Scientist: What is the target?

Colleague: S-adenosylmethionine decarboxylase from Cyanophyceae, an enzyme of polyamine synthesis. The site is mostly helical, with charged residues around hydrophobic ones.

Scientist: The target sequence is: MNIYQCNLSKVRSRDRIVTFLNRLCSEILDMKMYGEPLLERFGQNRPINTGYTIVQLVETSSIVAHFSELNNSVYLEIFSCKPYDPNIVSDFCCNYFEAETVEQYFLERK

The starting binder, a nanobody, is: DVQLQESGGGLVQAGGSLRLSCAASGSTLTDYSVGWWRQAPGKEREFVARISRKGDIFLADSVKGRFTISIDSAENTLALQMNRLKPEDTAVYYCFAIDDRAYWGQGTQVTVSS

Computed backbone of the complex, before any changes:
């Protein structure tokens, strides 16, 4: 999913991103995180790409996101072997980042 | 913060109807994305129905045409009307409200006998 016009203070904050990840996994997806997230800020030499990237393993699944500070945008991918409701995830993400627009792409695998 | 209390569960024969209610306190339901999940024993929880903050209604394919979701703003309650119930609808039904976090009720048991 692509999340636009986000609150920049959340998009560029390590602590706010960690809080987002914890709430997404525990409160929204009900998926147990496996290990610590890989969380790095990249693109300091290429301002259009500046921002955090996260990779979090959850049991048999993964969450990957890129936080664009220049565009106030979040690019989130949830690859899950467990069913989840993408509409609930979109509502949560929109509310958490105070976004104006969310583009959702969902592929169901049964 | 919002507190959620489900009611209206019970035992019903297949083909019957039940109406679940979720009373909210502490906050106004229309400030949240609200809805219902269910979980049968030994199964993962399953989305049932939701109303977005904008008022858009979403139903799981398994309940379309049988279940109706609504908000009573005057009573600050969320309702789930369940018609033509099947044994497969047997589960604990949870009310939820979502803003930048998720809030859950304690659940109410629905049992559909053949």
């Amino acid at each position: 999913m692509n999340i636009y016009q986000c609150n920049l203070s959340k998009v560029r904050s390590r602590d706010r991103i960690v809080t987002f990840l914890n709430r997404l996994c525990s409160e929204i997806l009900d998926m147990k995180m496996y290990g610590e997230p890989l969380l790095e800020r990249f693109g300091q030499n290429r301002p259009i790409n500046t921002g955090y990237t996260i990779v979090q393993l959850v049991e048999t699944s993964s969450i990957v996101a890129h936080f664009s500070e220049l565009n106030n945008s979040v690019y989130l991918e949830i690859f899950s072997c467990k069913p989840y409701d993408p509409n609930i995830v979109s509502d949560f993400c929109c509310n958490y980042f105070e976004a104006e627009t969310v583009e959702q792409y969902f592929l169901e695998r049964k | 913060d919002v507190q959620l209390q489900e009611s209206g569960g019970g035992l019903v024969q297949a083909g019957g109807s039940l109406r679940l209610s979720c009373a909210a306190s502490g906050s106004t339901l229309t400030d949240y994305s609200v809805g219902w999940w269910r979980q049968a024993p030994g199964k993962e929880r399953e989305f049932v129905a939701r109303i977005s903050r904008k008022g858009d209604i979403f139903l799981a394919d398994s309940v379309k045409g049988r279940f109706t979701i609504s908000i009573d703003s005057a009573e600050n309650t969320l309702a789930l009307q369940m018609n033509r119930l099947k044994p497969e609808d047997t589960a604990v039904y949870y009310c939820f409200a979502i803003d930048d976090r998720a809030y859950w009720g304690q659940g109410t048991q629905v049992t559909v006998s053949s």

How do we read the results?

Colleague: Every structure and effect on binding is predicted by a model, not measured. Numbering runs sequentially along each chain, without an antibody scheme. Each round is compared with the reference, the best design so far.

Scientist: Round one makes D100V and R101W in the binder's CDR3. What happens?

Colleague: Binding is predicted to be weaker, and the nanobody cannot be placed reliably. Its Asp100 and Arg101 form salt bridges with the target's Arg23 and Glu27, respectively. Uncharged replacements can make neither, which may explain the loss.

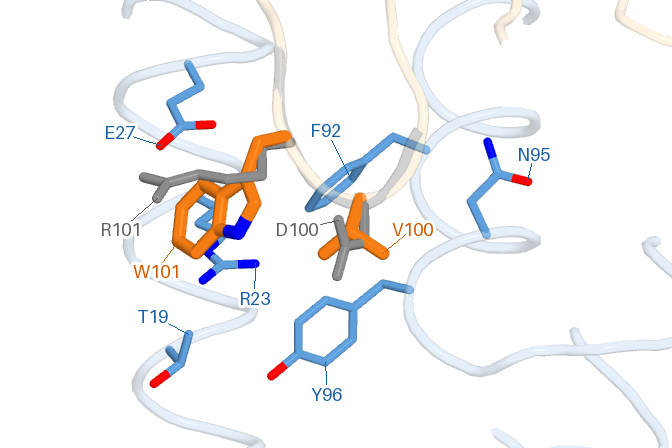
D100V and R101W overlaid on the reference pose near target Arg23 and Glu27, with old side chains gray, new ones orange and target residues blue. Here and below, any dashes link polar atoms that lie close in one sampled model; the text goes by what most predictions agree on, which may be fewer bonds.

Scientist: What about S52N in CDR2, with D99L and A102L in CDR3?

Colleague: They are predicted to improve binding and become part of the reference. Asn52 grazes the target's Asp91. Leu99 lies against target Asn95, replacing a backbone hydrogen bond, while Leu102 keeps alanine's backbone bond and packing with target Glu27. Larger nonpolar side chains may cover the helices better, though no substitution is isolated.

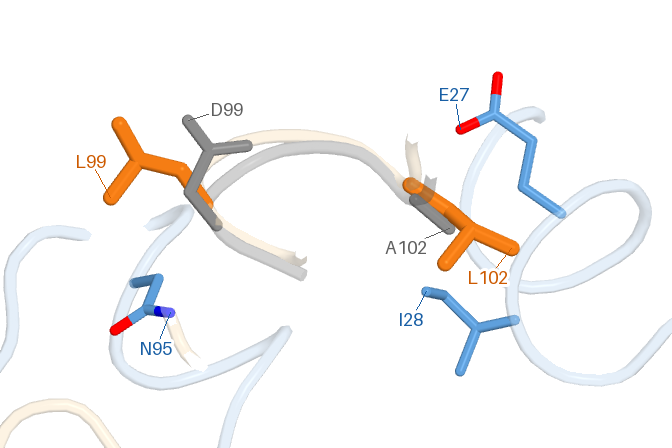
D99L and A102L beside target Glu27, Ile28 and Asn95.

Scientist: And L99F with R101H?

Colleague: The modelled interaction gets much weaker, with no dependable pose. Phenylalanine adds bulk by target Asn95, and histidine, shorter than arginine and mostly neutral, is a poor partner for target Glu27.

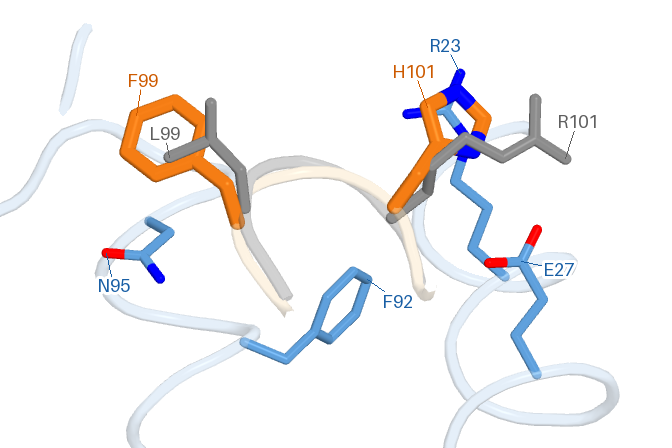
L99F and R101H near target Glu27 and Asn95.

Scientist: L99I and R101N, at the same positions?

Colleague: That variant is predicted to bind far worse, and its placement is uncertain. Asparagine cannot make the salt bridge to target Glu27, although isoleucine's branching near the backbone could also matter.

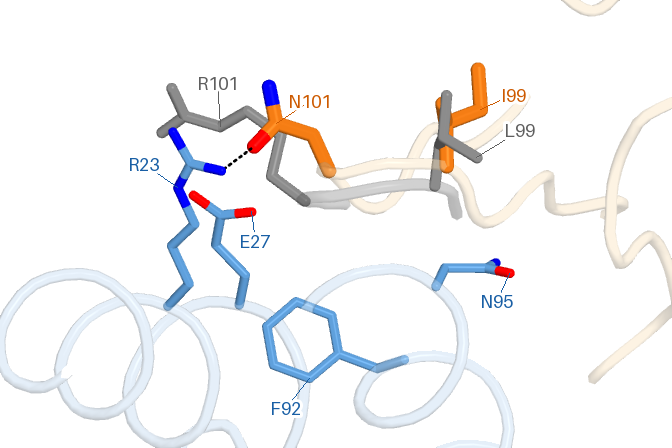
L99I and R101N near target Glu27 and Asn95.

Scientist: How does S33T in CDR1 fare with L99F?

Colleague: The pair is predicted to be beneficial and is carried forward. Thr33 hydrogen-bonds to target Asp91, against which serine was resting. Phe99 keeps the packing on target Asn95 and adds a backbone hydrogen bond. Phenylalanine can therefore fit, suggesting that histidine was the problem in round three.

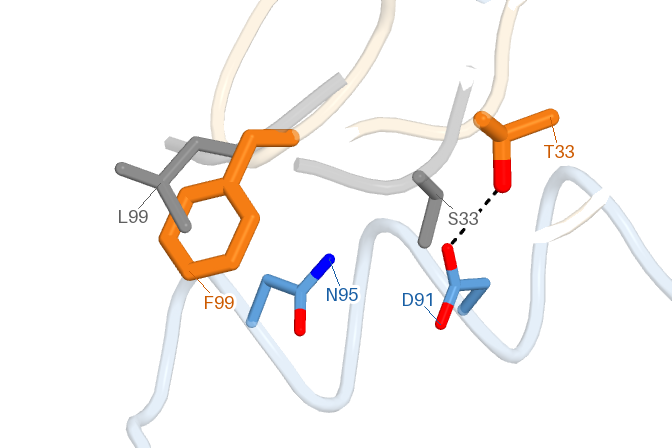
S33T and L99F beside target Asp91 and Asn95.

Scientist: Next come D56E and F58S in CDR2.

Colleague: This design is predicted to bind more tightly, so it is the new reference. Neither old residue touches the target consistently, and of the new ones only Ser58 brushes target Asn87. Framework Glu44 and Phe47 now meet target Lys82 and Asp85, while salt bridges elsewhere disappear. The contacts offer no clear explanation.

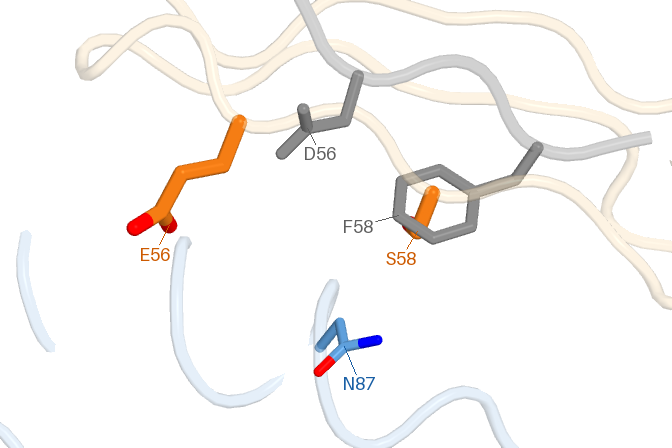
D56E and F58S, with target Asn87.

Scientist: What do T33S and R101P do?

Colleague: They are predicted to impair binding severely, leaving no trustworthy pose. Earlier references accommodate Ser33, so proline is the likelier cause: it removes the charge facing target Glu27 and constrains the loop.

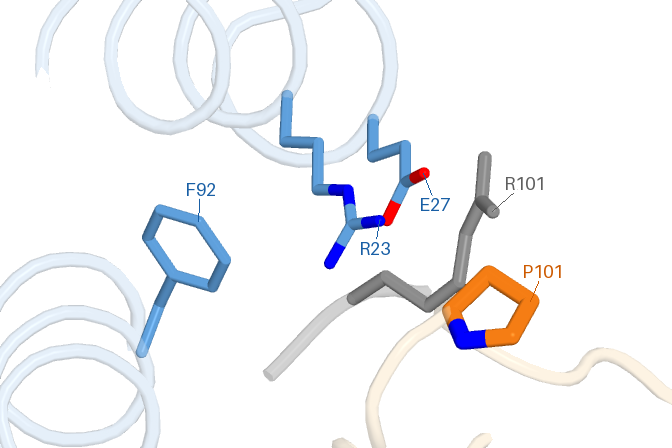
R101P near target Arg23, Glu27 and Phe92.

Scientist: And S58G, I98L and L102D together?

Colleague: The trio is predicted to be strongly deleterious, and the arrangement is unresolved. The binder's Ile98 sits against target Ile28 and Phe92, where leucine's different shape may fit poorly. Asp102 would put negative charge beside target Glu27. Gly58 gives up only a faint contact.

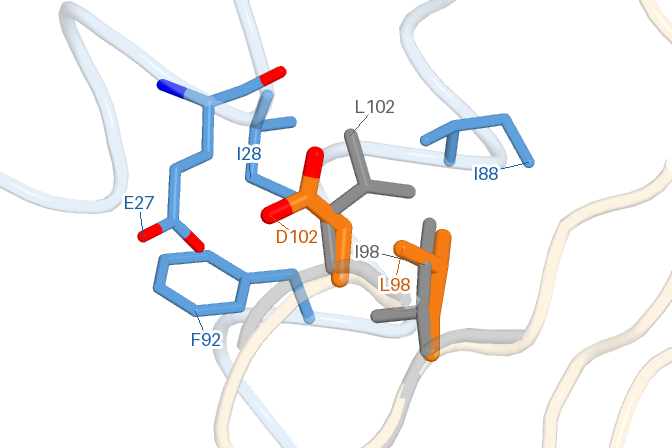
I98L and L102D overlaid on the reference pose near target Glu27, Ile28 and Phe92.

Scientist: What about T33N, F99M and D100L?

Colleague: Predicted binding is far weaker, without a settled pose. Leu100 cannot pair with target Arg23 as aspartate does. The other substitutions may also disturb contacts with target Asp91 and Asn95.

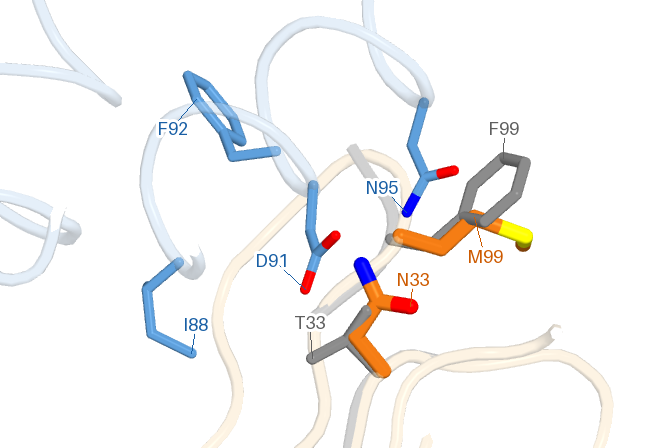
T33N and F99M overlaid on the reference pose near target Asp91 and Asn95.

Scientist: Round ten makes N52D and R53L in CDR2.

Colleague: It is predicted to bind worse. Arg53's hydrogen bond to target Asn95 gives way to glancing leucine contacts. Asp52 grazes target Asp91 as asparagine does, but brings a like charge. Making the loop more negative beside that aspartate is plausibly unfavorable.

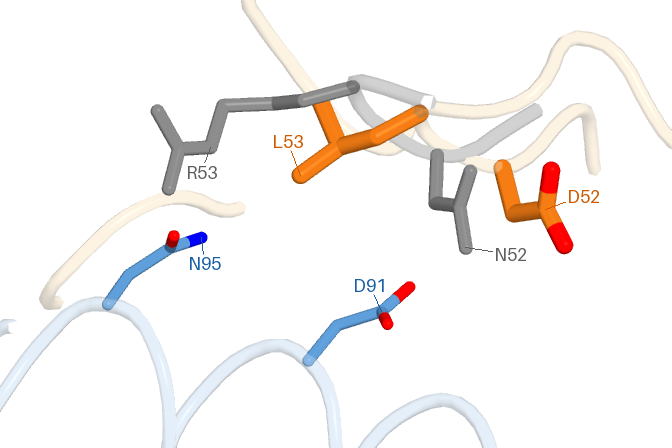
N52D and R53L beside target Asp91 and Asn95.

Scientist: How about F96H and D100E in CDR3?

Colleague: The modelled interaction gets far weaker, and no convincing complex emerges. The binder's Phe96 covers target Ile88, a nonpolar surface less suited to histidine. Glu100 keeps the charge, but its extra length may misalign the bridge to target Arg23.

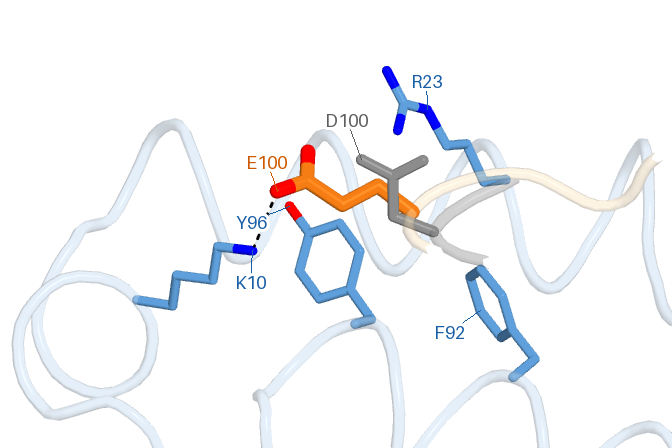
D100E near target Arg23 and Tyr96.

Scientist: And R50Y in CDR2, with I98F and F99H?

Colleague: These are predicted to impair binding greatly, with the pose left in doubt. Tyrosine cannot reproduce Arg50's salt bridge to target Asp91. Phe98 may crowd target Ile28 and Phe92, and His99 offers target Asn95 a more polar ring.

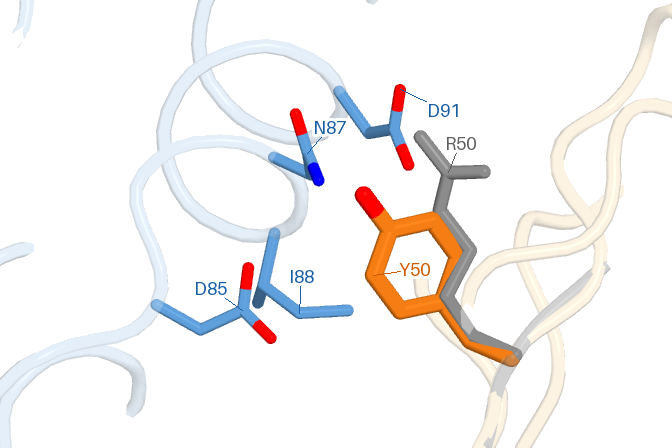
R50Y overlaid on the reference pose near target Ile88 and Asp91.

Scientist: What follows from I98T and D100T?

Colleague: The nanobody is predicted to bind much more weakly and has no reliable position. Threonine offers less nonpolar surface to target Ile28 and Phe92, and no charge to target Arg23.

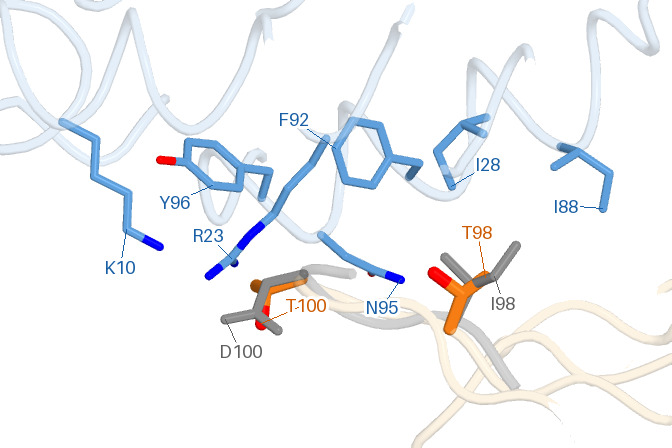
I98T and D100T overlaid on the reference pose near target Arg23, Ile28 and Phe92.

Scientist: What about R53K and F99L?

Colleague: The modelled interaction gets stronger, and both enter the reference. Lys53 stays positive and rests against target Asn95 instead of hydrogen-bonding to it. Leu99 keeps its contact there, and the binder's Ile98 gains a backbone hydrogen bond to that asparagine. Perhaps the smaller side chains let the loop settle.

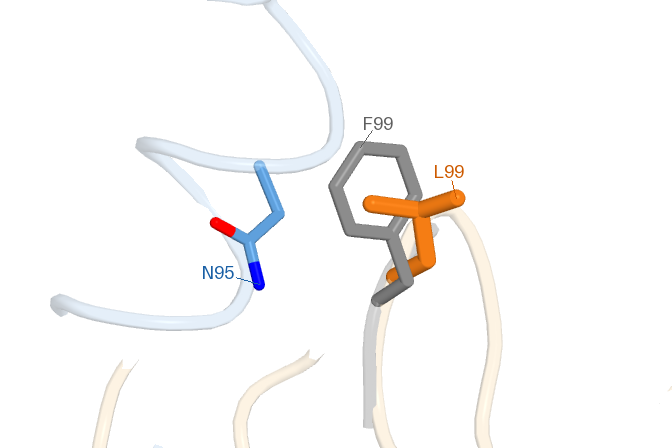
F99L beside target Asn95.

Scientist: And T33A with S58Y?

Colleague: They are predicted to be highly deleterious. Ala33 still touches target Asp91, but Tyr58 loses serine's light contact with target Asn87. The binder's Asn52 also loses a hydrogen bond to Asp91, and its Ile98 and Asp100 lose contact with target Ile28 and Tyr96. That spread suggests the whole nanobody shifts.

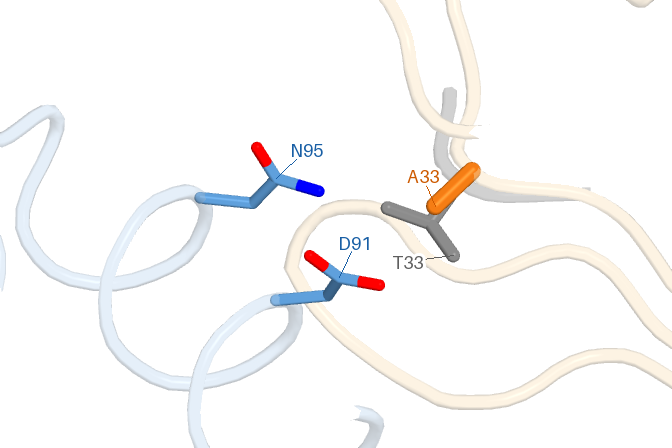
T33A near target Asp91 and Asn95.

Scientist: How do I98S and L99I fare?

Colleague: Binding is predicted to be much worse, with no credible placement. Small, polar serine probably cannot fill Ile98's space against target Ile28, Ile88 and Phe92. Ile99 may contribute too.

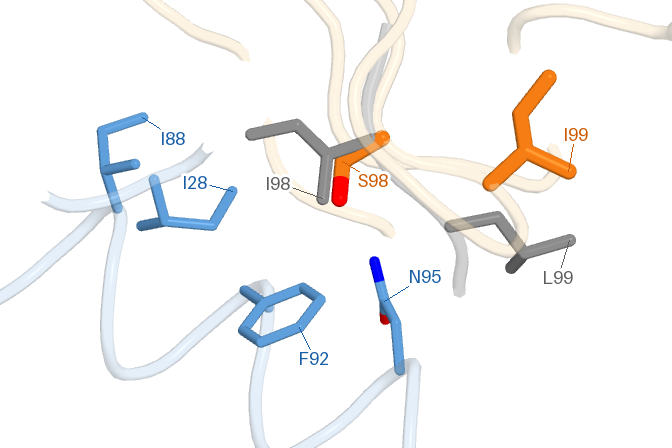
I98S and L99I overlaid on the reference pose near target Ile28, Ile88, Phe92 and Asn95.

Scientist: And D100E with R101Y?

Colleague: This pair is predicted to bind far more weakly, and the pose is again uncertain. Tyrosine removes the salt bridge to target Glu27, while glutamate changes the reach toward target Arg23.

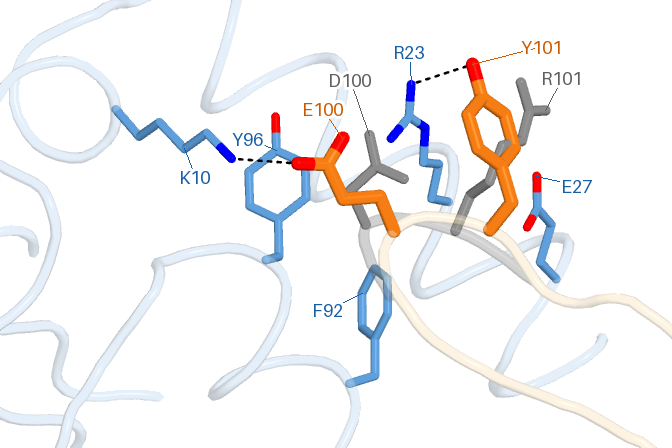
D100E and R101Y near target Arg23 and Glu27.

Scientist: Which design is best overall?

Colleague: Round fourteen's, carrying S33T, S52N, R53K, D56E, F58S, D99L and A102L. It is predicted to bind far better than the start, with moderate confidence in the interface. Its sequence is: DVQLQESGGGLVQAGGSLRLSCAASGSTLTDYTVGWWRQAPGKEREFVARINKKGEISLADSVKGRFTISIDSAENTLALQMNRLKPEDTAVYYCFAILDRLYWGQGTQVTVSS

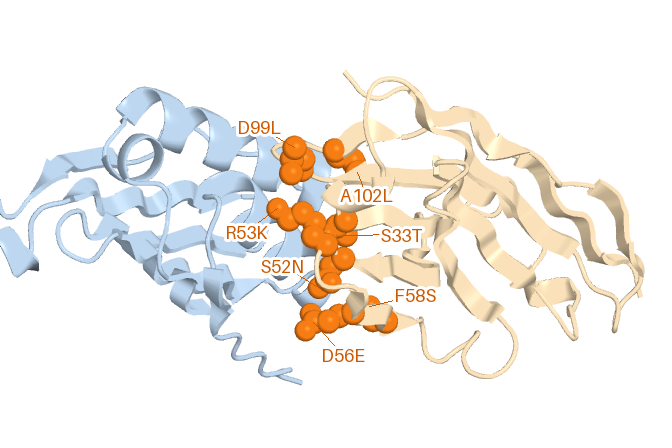
The final complex, with the target pale blue, the binder pale orange and side chains differing from the start as orange spheres.

Scientist: So what does this target want from a binder?

Colleague: The predictions favor a CDR3 with Asp100 and Arg101 pairing with target Arg23 and Glu27, and Ile98 against target Ile28, Ile88 and Phe92. Around these, they favor Phe96 over target Ile88, and leucines at 99 and 102 against target Asn95 and Glu27. Near target Asp91 and Asn95, they favor polar Thr33 and Asn52 with positive Arg50 and Lys53. Small Ser58 features in the best design too.

They disfavor extra negative charge beside the target's acidic residues, and replacing the binder's Ile98, Asp100 or Arg101, even with similar side chains. Every round combines substitutions, so these individual preferences remain inferences.